# Reading a Cysteine Loop: An Antibody Fv Against a Ferredoxin

Between two cysteines of this ferredoxin, in a loop of the kind that typically holds an iron-sulfur cluster, sits an isoleucine. It is a greasy side chain flanked by small and polar neighbors, and it lies at the center of the site studied here.

Target, a ferredoxin from an unclassified Bacteroidota: MVRIIFQRAKCIGCGSCVEVAPDRWKMNNLDGKSILIDAKGKKGFFTIELTDDEYQENKEAESICPMHIIRVEKY

Starting antibody Fv, heavy and light chains: VH: EVQLVESGGGLVRPGRSLRLSCTVSGFTASYDVISWVRQAPGKGLEWISFITNKRRGGTKEYAASVKGRFTISRDDSKNIAYLQMNSLKTEDTAVYYCTRGSGSIGPSGRYHFMYVWGQGTTVTVSS VL: DIQMTQSPSSLSASVGDRVTITCRTSQDVSNYVAWYQQKPGKAPKLLIFDAEVLFTGVPSRFSGSGSGTVFTLTISSLQPEDFAAYYCQQYYDDTGTFGQGTRLEIK

That isoleucine is I12, between C11 and C14. On one side lies a helix carrying the acidic E19; on the other are the basic K33 and the loop residues P66 and M67. Antibody residues are numbered sequentially along each chain and are labeled heavy or light; residues without a chain label belong to the target.

Structures and outcomes alike are computed, not measured: each effect reflects how a structure prediction model scored the interface. Each trial altered the best design so far, called the incumbent.

## 1. Heavy S102D with heavy S104N

The mutations S102D and S104N, both in CDR-H3, were together predicted to weaken binding by a large margin, so the incumbent stayed. Heavy S102 had hydrogen-bonded to the backbone of I12, G13 and C14, while heavy S104 only grazed D31 and G32. The variant gave no reliable pose, so its new contacts are unknown. Possibly the larger, charged aspartate did not suit a place where a small serine had fitted.

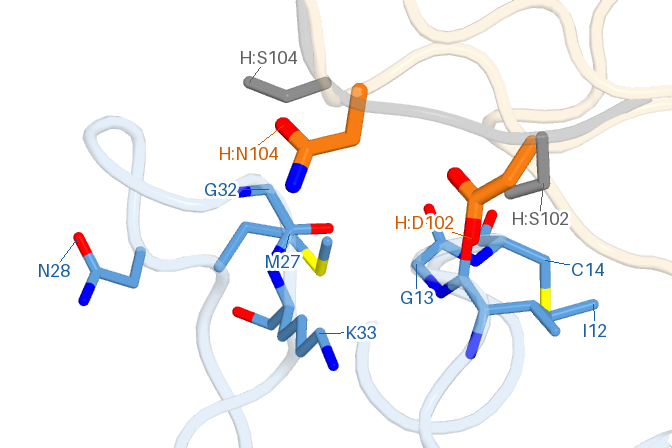
Heavy S102D and S104N near I12, G13, C14 and G32, with the variant laid onto the earlier pose; old side chains are gray, new ones orange and target residues blue. Each close-up shows one of several predicted models, with close polar atoms joined by dashes; the description keeps to bonds found in a majority of the models.

## 2. Heavy Y31L with heavy Y115F

With Y31L in CDR-H1 and Y115F in CDR-H3, predicted affinity was essentially unchanged, and the incumbent was kept. Heavy Y31 had rested against C14, G15 and M27; L31 held no steady contact. Heavy F115 kept its place on I12 and also reached C14 and P66. The ring without its hydroxyl still suited this greasy patch, which may have helped offset what L31 lost.

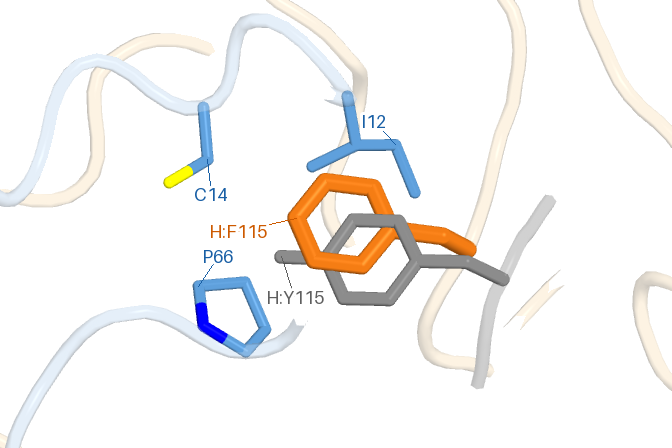
Heavy Y115F beside I12, C14 and P66.

## 3. Heavy Y115F with light F55Q

Heavy Y115F returned, now paired with F55Q in CDR-L2 of the light chain. This pair was expected to be a far weaker binder, and the incumbent stood. Light F55 had packed against M67, but the variant yielded no trustworthy pose. Because Y115F had been tolerated alongside Y31L, suspicion falls on F55Q: a polar amide is a poor substitute for an aromatic ring against methionine. The pairing leaves this unproven.

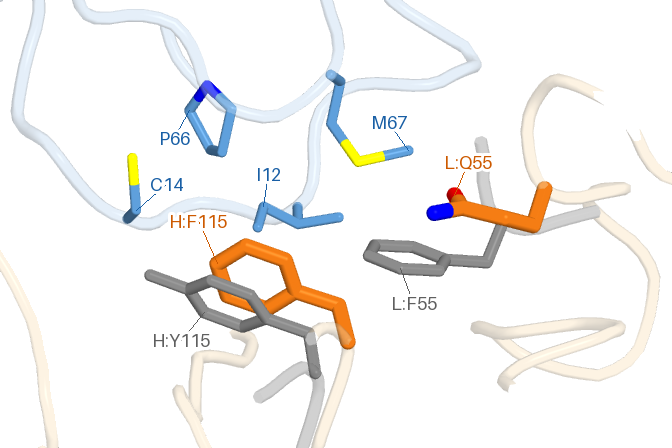
Heavy Y115F and light F55Q near I12, C14, P66 and M67.

## 4. Heavy A29G with heavy F113Y

A29G in CDR-H1 and F113Y in CDR-H3 were predicted to impair binding, plainly though not drastically, so neither was carried forward. Heavy A29 had packed on S16; G29 made only slight contacts there. Heavy Y113 stayed against I12 and added a hydrogen bond to its backbone. The lost methyl group may have cost more than that bond returned, but the two effects cannot be separated.

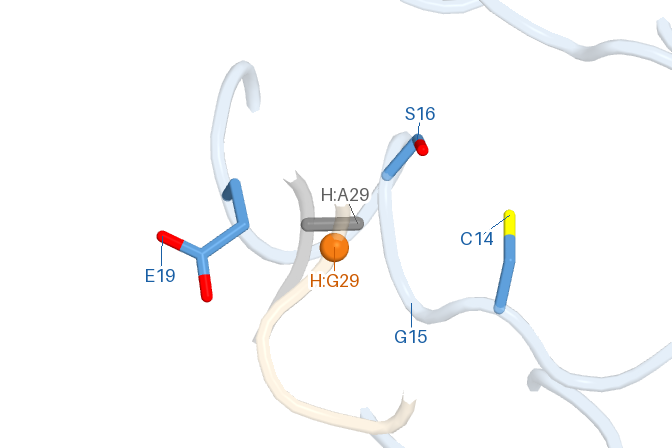
Heavy A29G near C14, G15, S16 and E19.

## 5. Heavy I105M with heavy F113I

I105M and F113I, both in CDR-H3, were together predicted to improve binding, and the pair became the new incumbent. Heavy residue 105 had no steady target contact before or after. Heavy I113 still packed on I12, as F113 had, while heavy A29 shifted from S16 to E19. A compact aliphatic side chain may suit I12 better than a ring, but the contacts do not settle which mutation mattered.

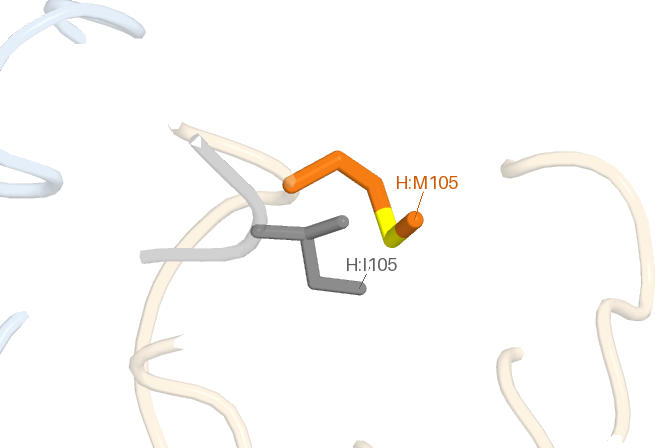
Heavy I105M, with no target residue close enough to be drawn.

## 6. Heavy D32V with light L54A

Next came D32V in CDR-H1 and L54A in CDR-L2. The double variant was predicted to bind better than the incumbent and replaced it. Heavy D32 had just brushed C14, and V32 made no steady contact; light A54, like L54, hardly met M67. The visible change was next door, where heavy Y31 settled on E19, V20 and I64 as heavy F27 withdrew from S16, E19 and V20. Removing an acid from the neighborhood of E19 may have eased repulsion, though L54A could also have contributed.

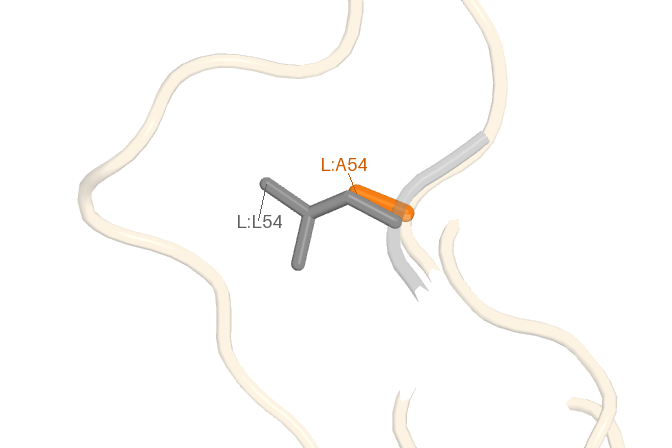
Light L54A, with no target residue close enough to be drawn.

## 7. Heavy Y115D with light D94Y

Y115D in CDR-H3 and D94Y in CDR-L3 were expected to make a far weaker binder, and the incumbent remained. By now heavy Y115 lay against I12, C14 and P66, whereas light D94 had no steady contact. No dependable pose emerged for the variant. A charged aspartate is ill suited to the greasy surface that the tyrosine ring had covered, which is the likelier reason.

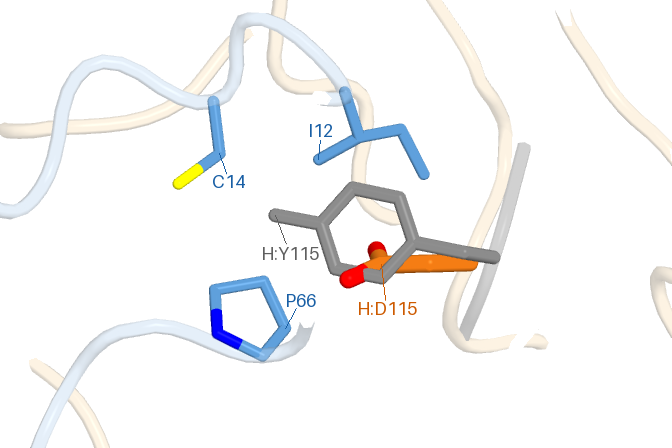
Heavy Y115D near I12, C14 and P66, with the variant laid onto the earlier pose.

## 8. Heavy R55H with heavy S104N

For R55H in CDR-H2 with S104N in CDR-H3, predicted affinity was lower, and the incumbent held. Heavy R55 had formed a salt bridge with E19 and packed on V18. H55 kept a hydrogen bond to E19 but lost the salt bridge and V18. Heavy N104, meanwhile, gained hydrogen bonds to the backbone of G13 and G32. Those gains apparently did not make up for the weaker charge pairing at E19.

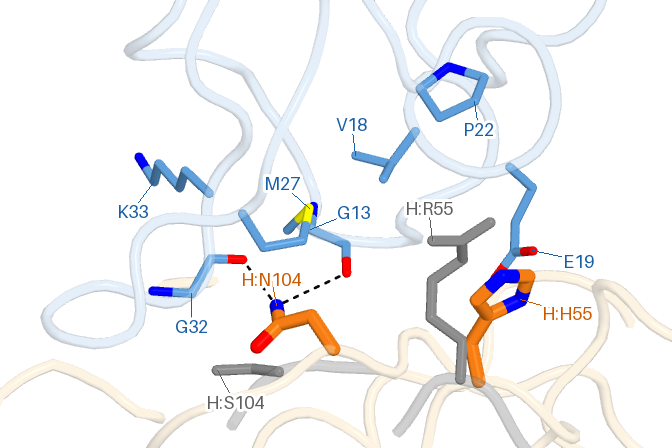
Heavy R55H and S104N near V18, E19, G13, M27 and G32.

## 9. Heavy R56G with light F55L

R56G in CDR-H2 and F55L in CDR-L2 were predicted to weaken binding, and the incumbent was retained. Heavy R56 had hydrogen-bonded to the backbone of C14, which G56 has no side chain to do. Light L55 still met M67 but no longer I12. Either loss could account for the result; leucine is greasy, yet smaller than phenylalanine and not aromatic.

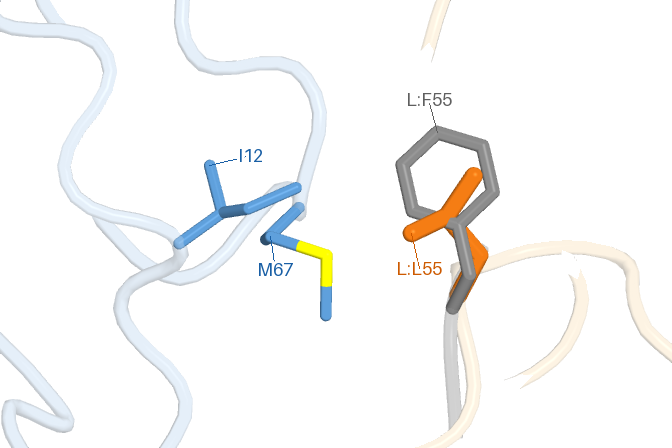
Light F55L beside I12 and M67.

## 10. Heavy G103Y with light D50Y

The pair G103Y in CDR-H3 and D50Y in CDR-L2 was predicted to bind much worse, leaving the incumbent in place. Light D50 had made a salt bridge with K33. Y50 packed on K33 and hydrogen-bonded to the backbone of D31, but carried no charge to pair with the lysine. Heavy Y103 touched G13 as lightly as G103 had, while heavy S102 lost its bond to G13. The missing salt bridge is a plausible cause, though G103Y may share the blame.

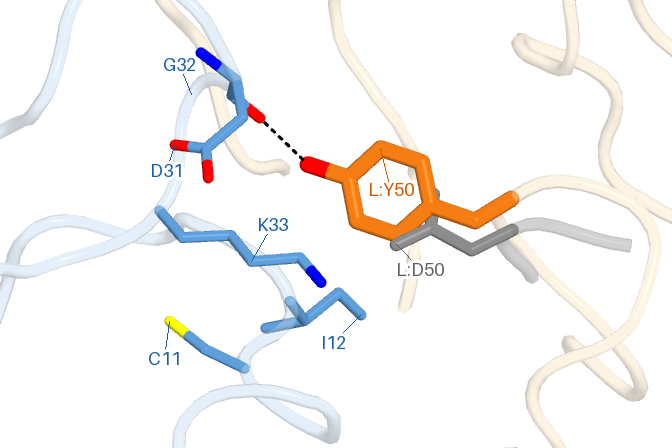
Light D50Y near C11, I12, D31, G32 and K33.

## 11. Heavy Y115N with light F55W

Y115N in CDR-H3 and F55W in CDR-L2 were together predicted to impair binding severely, so the incumbent stayed. Heavy Y115 had covered I12, C14 and P66, and light F55 had packed on I12 and M67. The variant produced no reliable pose. Asparagine, small and polar, probably could not replace the tyrosine ring; whether the larger tryptophan also did harm cannot be told.

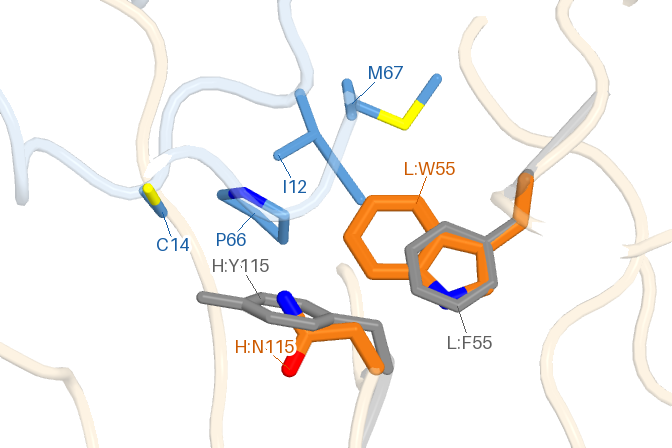
Heavy Y115N and light F55W near I12, C14, P66 and M67, with the variant laid onto the earlier pose.

## 12. Heavy R55M with heavy G106T

R55M in CDR-H2 and G106T in CDR-H3 yielded an expected weaker binder, and the incumbent was unchanged. Heavy M55 still packed on E19 but could not form the salt bridge, and contact with V18 disappeared. Heavy T106 gained packing on N29, where G106 had made only slight contact. The lost charge pairing is the likelier cost.

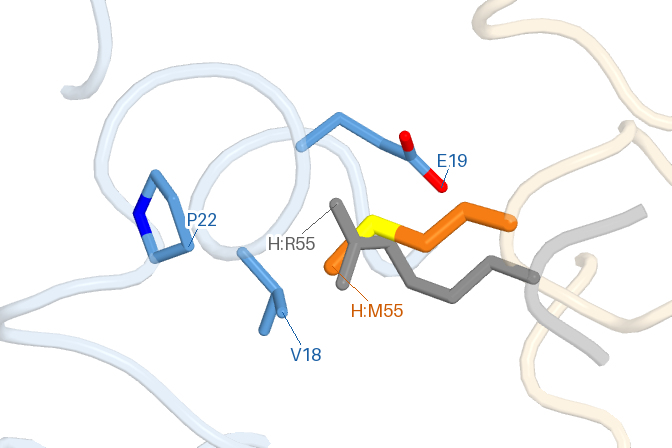
Heavy R55M near V18, E19 and P22.

## 13. Heavy G106D with light F55M

With G106D in CDR-H3 and F55M in CDR-L2, predicted affinity was far lower, and the incumbent persisted. Light M55 kept the contacts of F55 with I12 and M67. Heavy D106 lost the slight touch on N29, and heavy Y31 lost I64. These changes look too small to explain so large a drop, so the cause remains open.

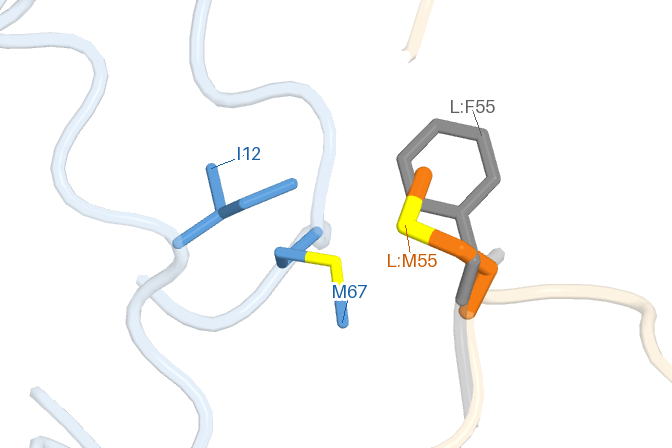
Light F55M beside I12 and M67.

## 14. Heavy S102H with light V53I

S102H in CDR-H3 and V53I in CDR-L2 were predicted to bind far worse, so the incumbent was not displaced. Heavy S102 had hydrogen-bonded to the backbone of I12 and G13; H102 turned to C14 instead. Light V53 had packed on K10, which I53 only skimmed, and light D50 lost its salt bridge with K33. The bulkier histidine may have disturbed the fit, but V53I is not cleared.

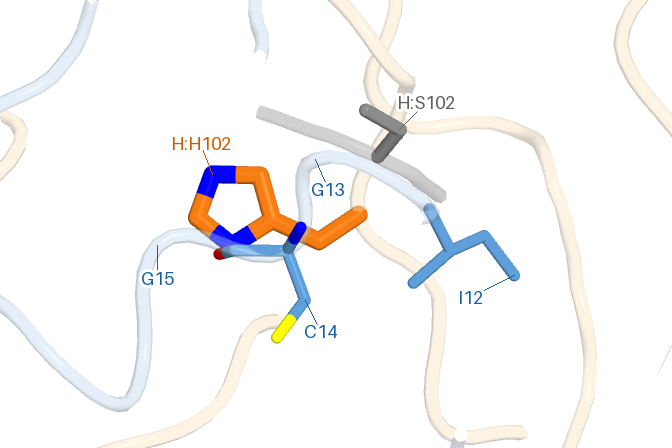
Heavy S102H near I12, G13, C14 and G15.

## 15. Heavy S104G with heavy I113F

S104G came with I113F, which restored the original phenylalanine; both lie in CDR-H3. The pair was predicted to weaken binding, and the incumbent stood. Heavy F113 still packed on I12, and G104 grazed G32 just as S104 had. Light T56 lost its hydrogen bond to the backbone of P66. The contacts explain little, though the result agrees with the earlier one favoring isoleucine.

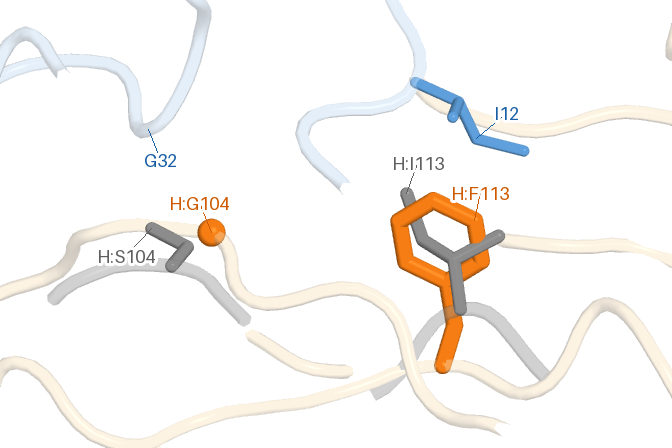
Heavy S104G and I113F near G32 and I12.

## The best design and what this target wants

The overall best was the incumbent from trial 6, carrying heavy D32V, I105M and F113I and light L54A. It is predicted to bind far better than the starting design.

Final design, heavy and light chains: VH: EVQLVESGGGLVRPGRSLRLSCTVSGFTASYVVISWVRQAPGKGLEWISFITNKRRGGTKEYAASVKGRFTISRDDSKNIAYLQMNSLKTEDTAVYYCTRGSGSMGPSGRYHIMYVWGQGTTVTVSS VL: DIQMTQSPSSLSASVGDRVTITCRTSQDVSNYVAWYQQKPGKAPKLLIFDAEVAFTGVPSRFSGSGSGTVFTLTISSLQPEDFAAYYCQQYYDDTGTFGQGTRLEIK

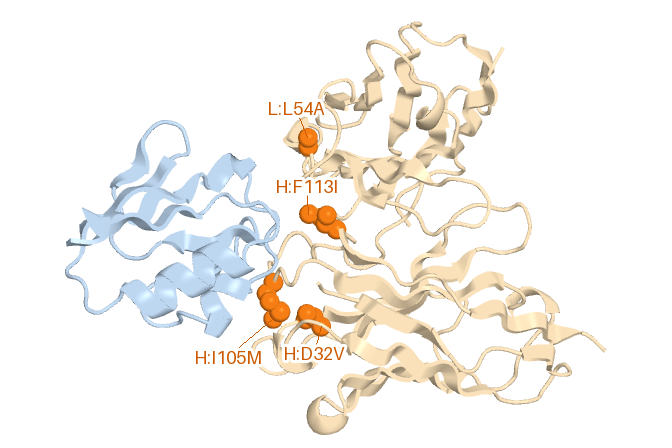
The whole final complex, target pale blue and binder pale orange, with the side chains that differ from the start shown as orange spheres.

The predictions favor a greasy center ringed by matched charges. Around I12, C14 and P66, heavy 115 wants an aromatic ring: tyrosine served well and phenylalanine was tolerated once, whereas both variants with aspartate or asparagine fared far worse. Heavy 113 seems to prefer isoleucine over phenylalanine against I12, although a partner changed each time. At light 55, phenylalanine outdid glutamine, leucine, tryptophan and methionine, again always in paired trials.

At the edges, charge appears to matter. Heavy R55 suits E19, and neither histidine nor methionine matched it; light D50 suits K33, and tyrosine did not replace it. Heavy 102 is best left as a small serine that can bond to the loop backbone, since variants with aspartate or histidine there did far worse. Heavy R56, which bonds to the C14 backbone, also looks worth keeping.

What to avoid, then, is polar or charged groups facing the I12 patch, loss of the charge partners of E19 and K33, and bulk at heavy 102. Because every trial changed two residues, these are leanings rather than rules, and testing the mutations singly would sharpen them.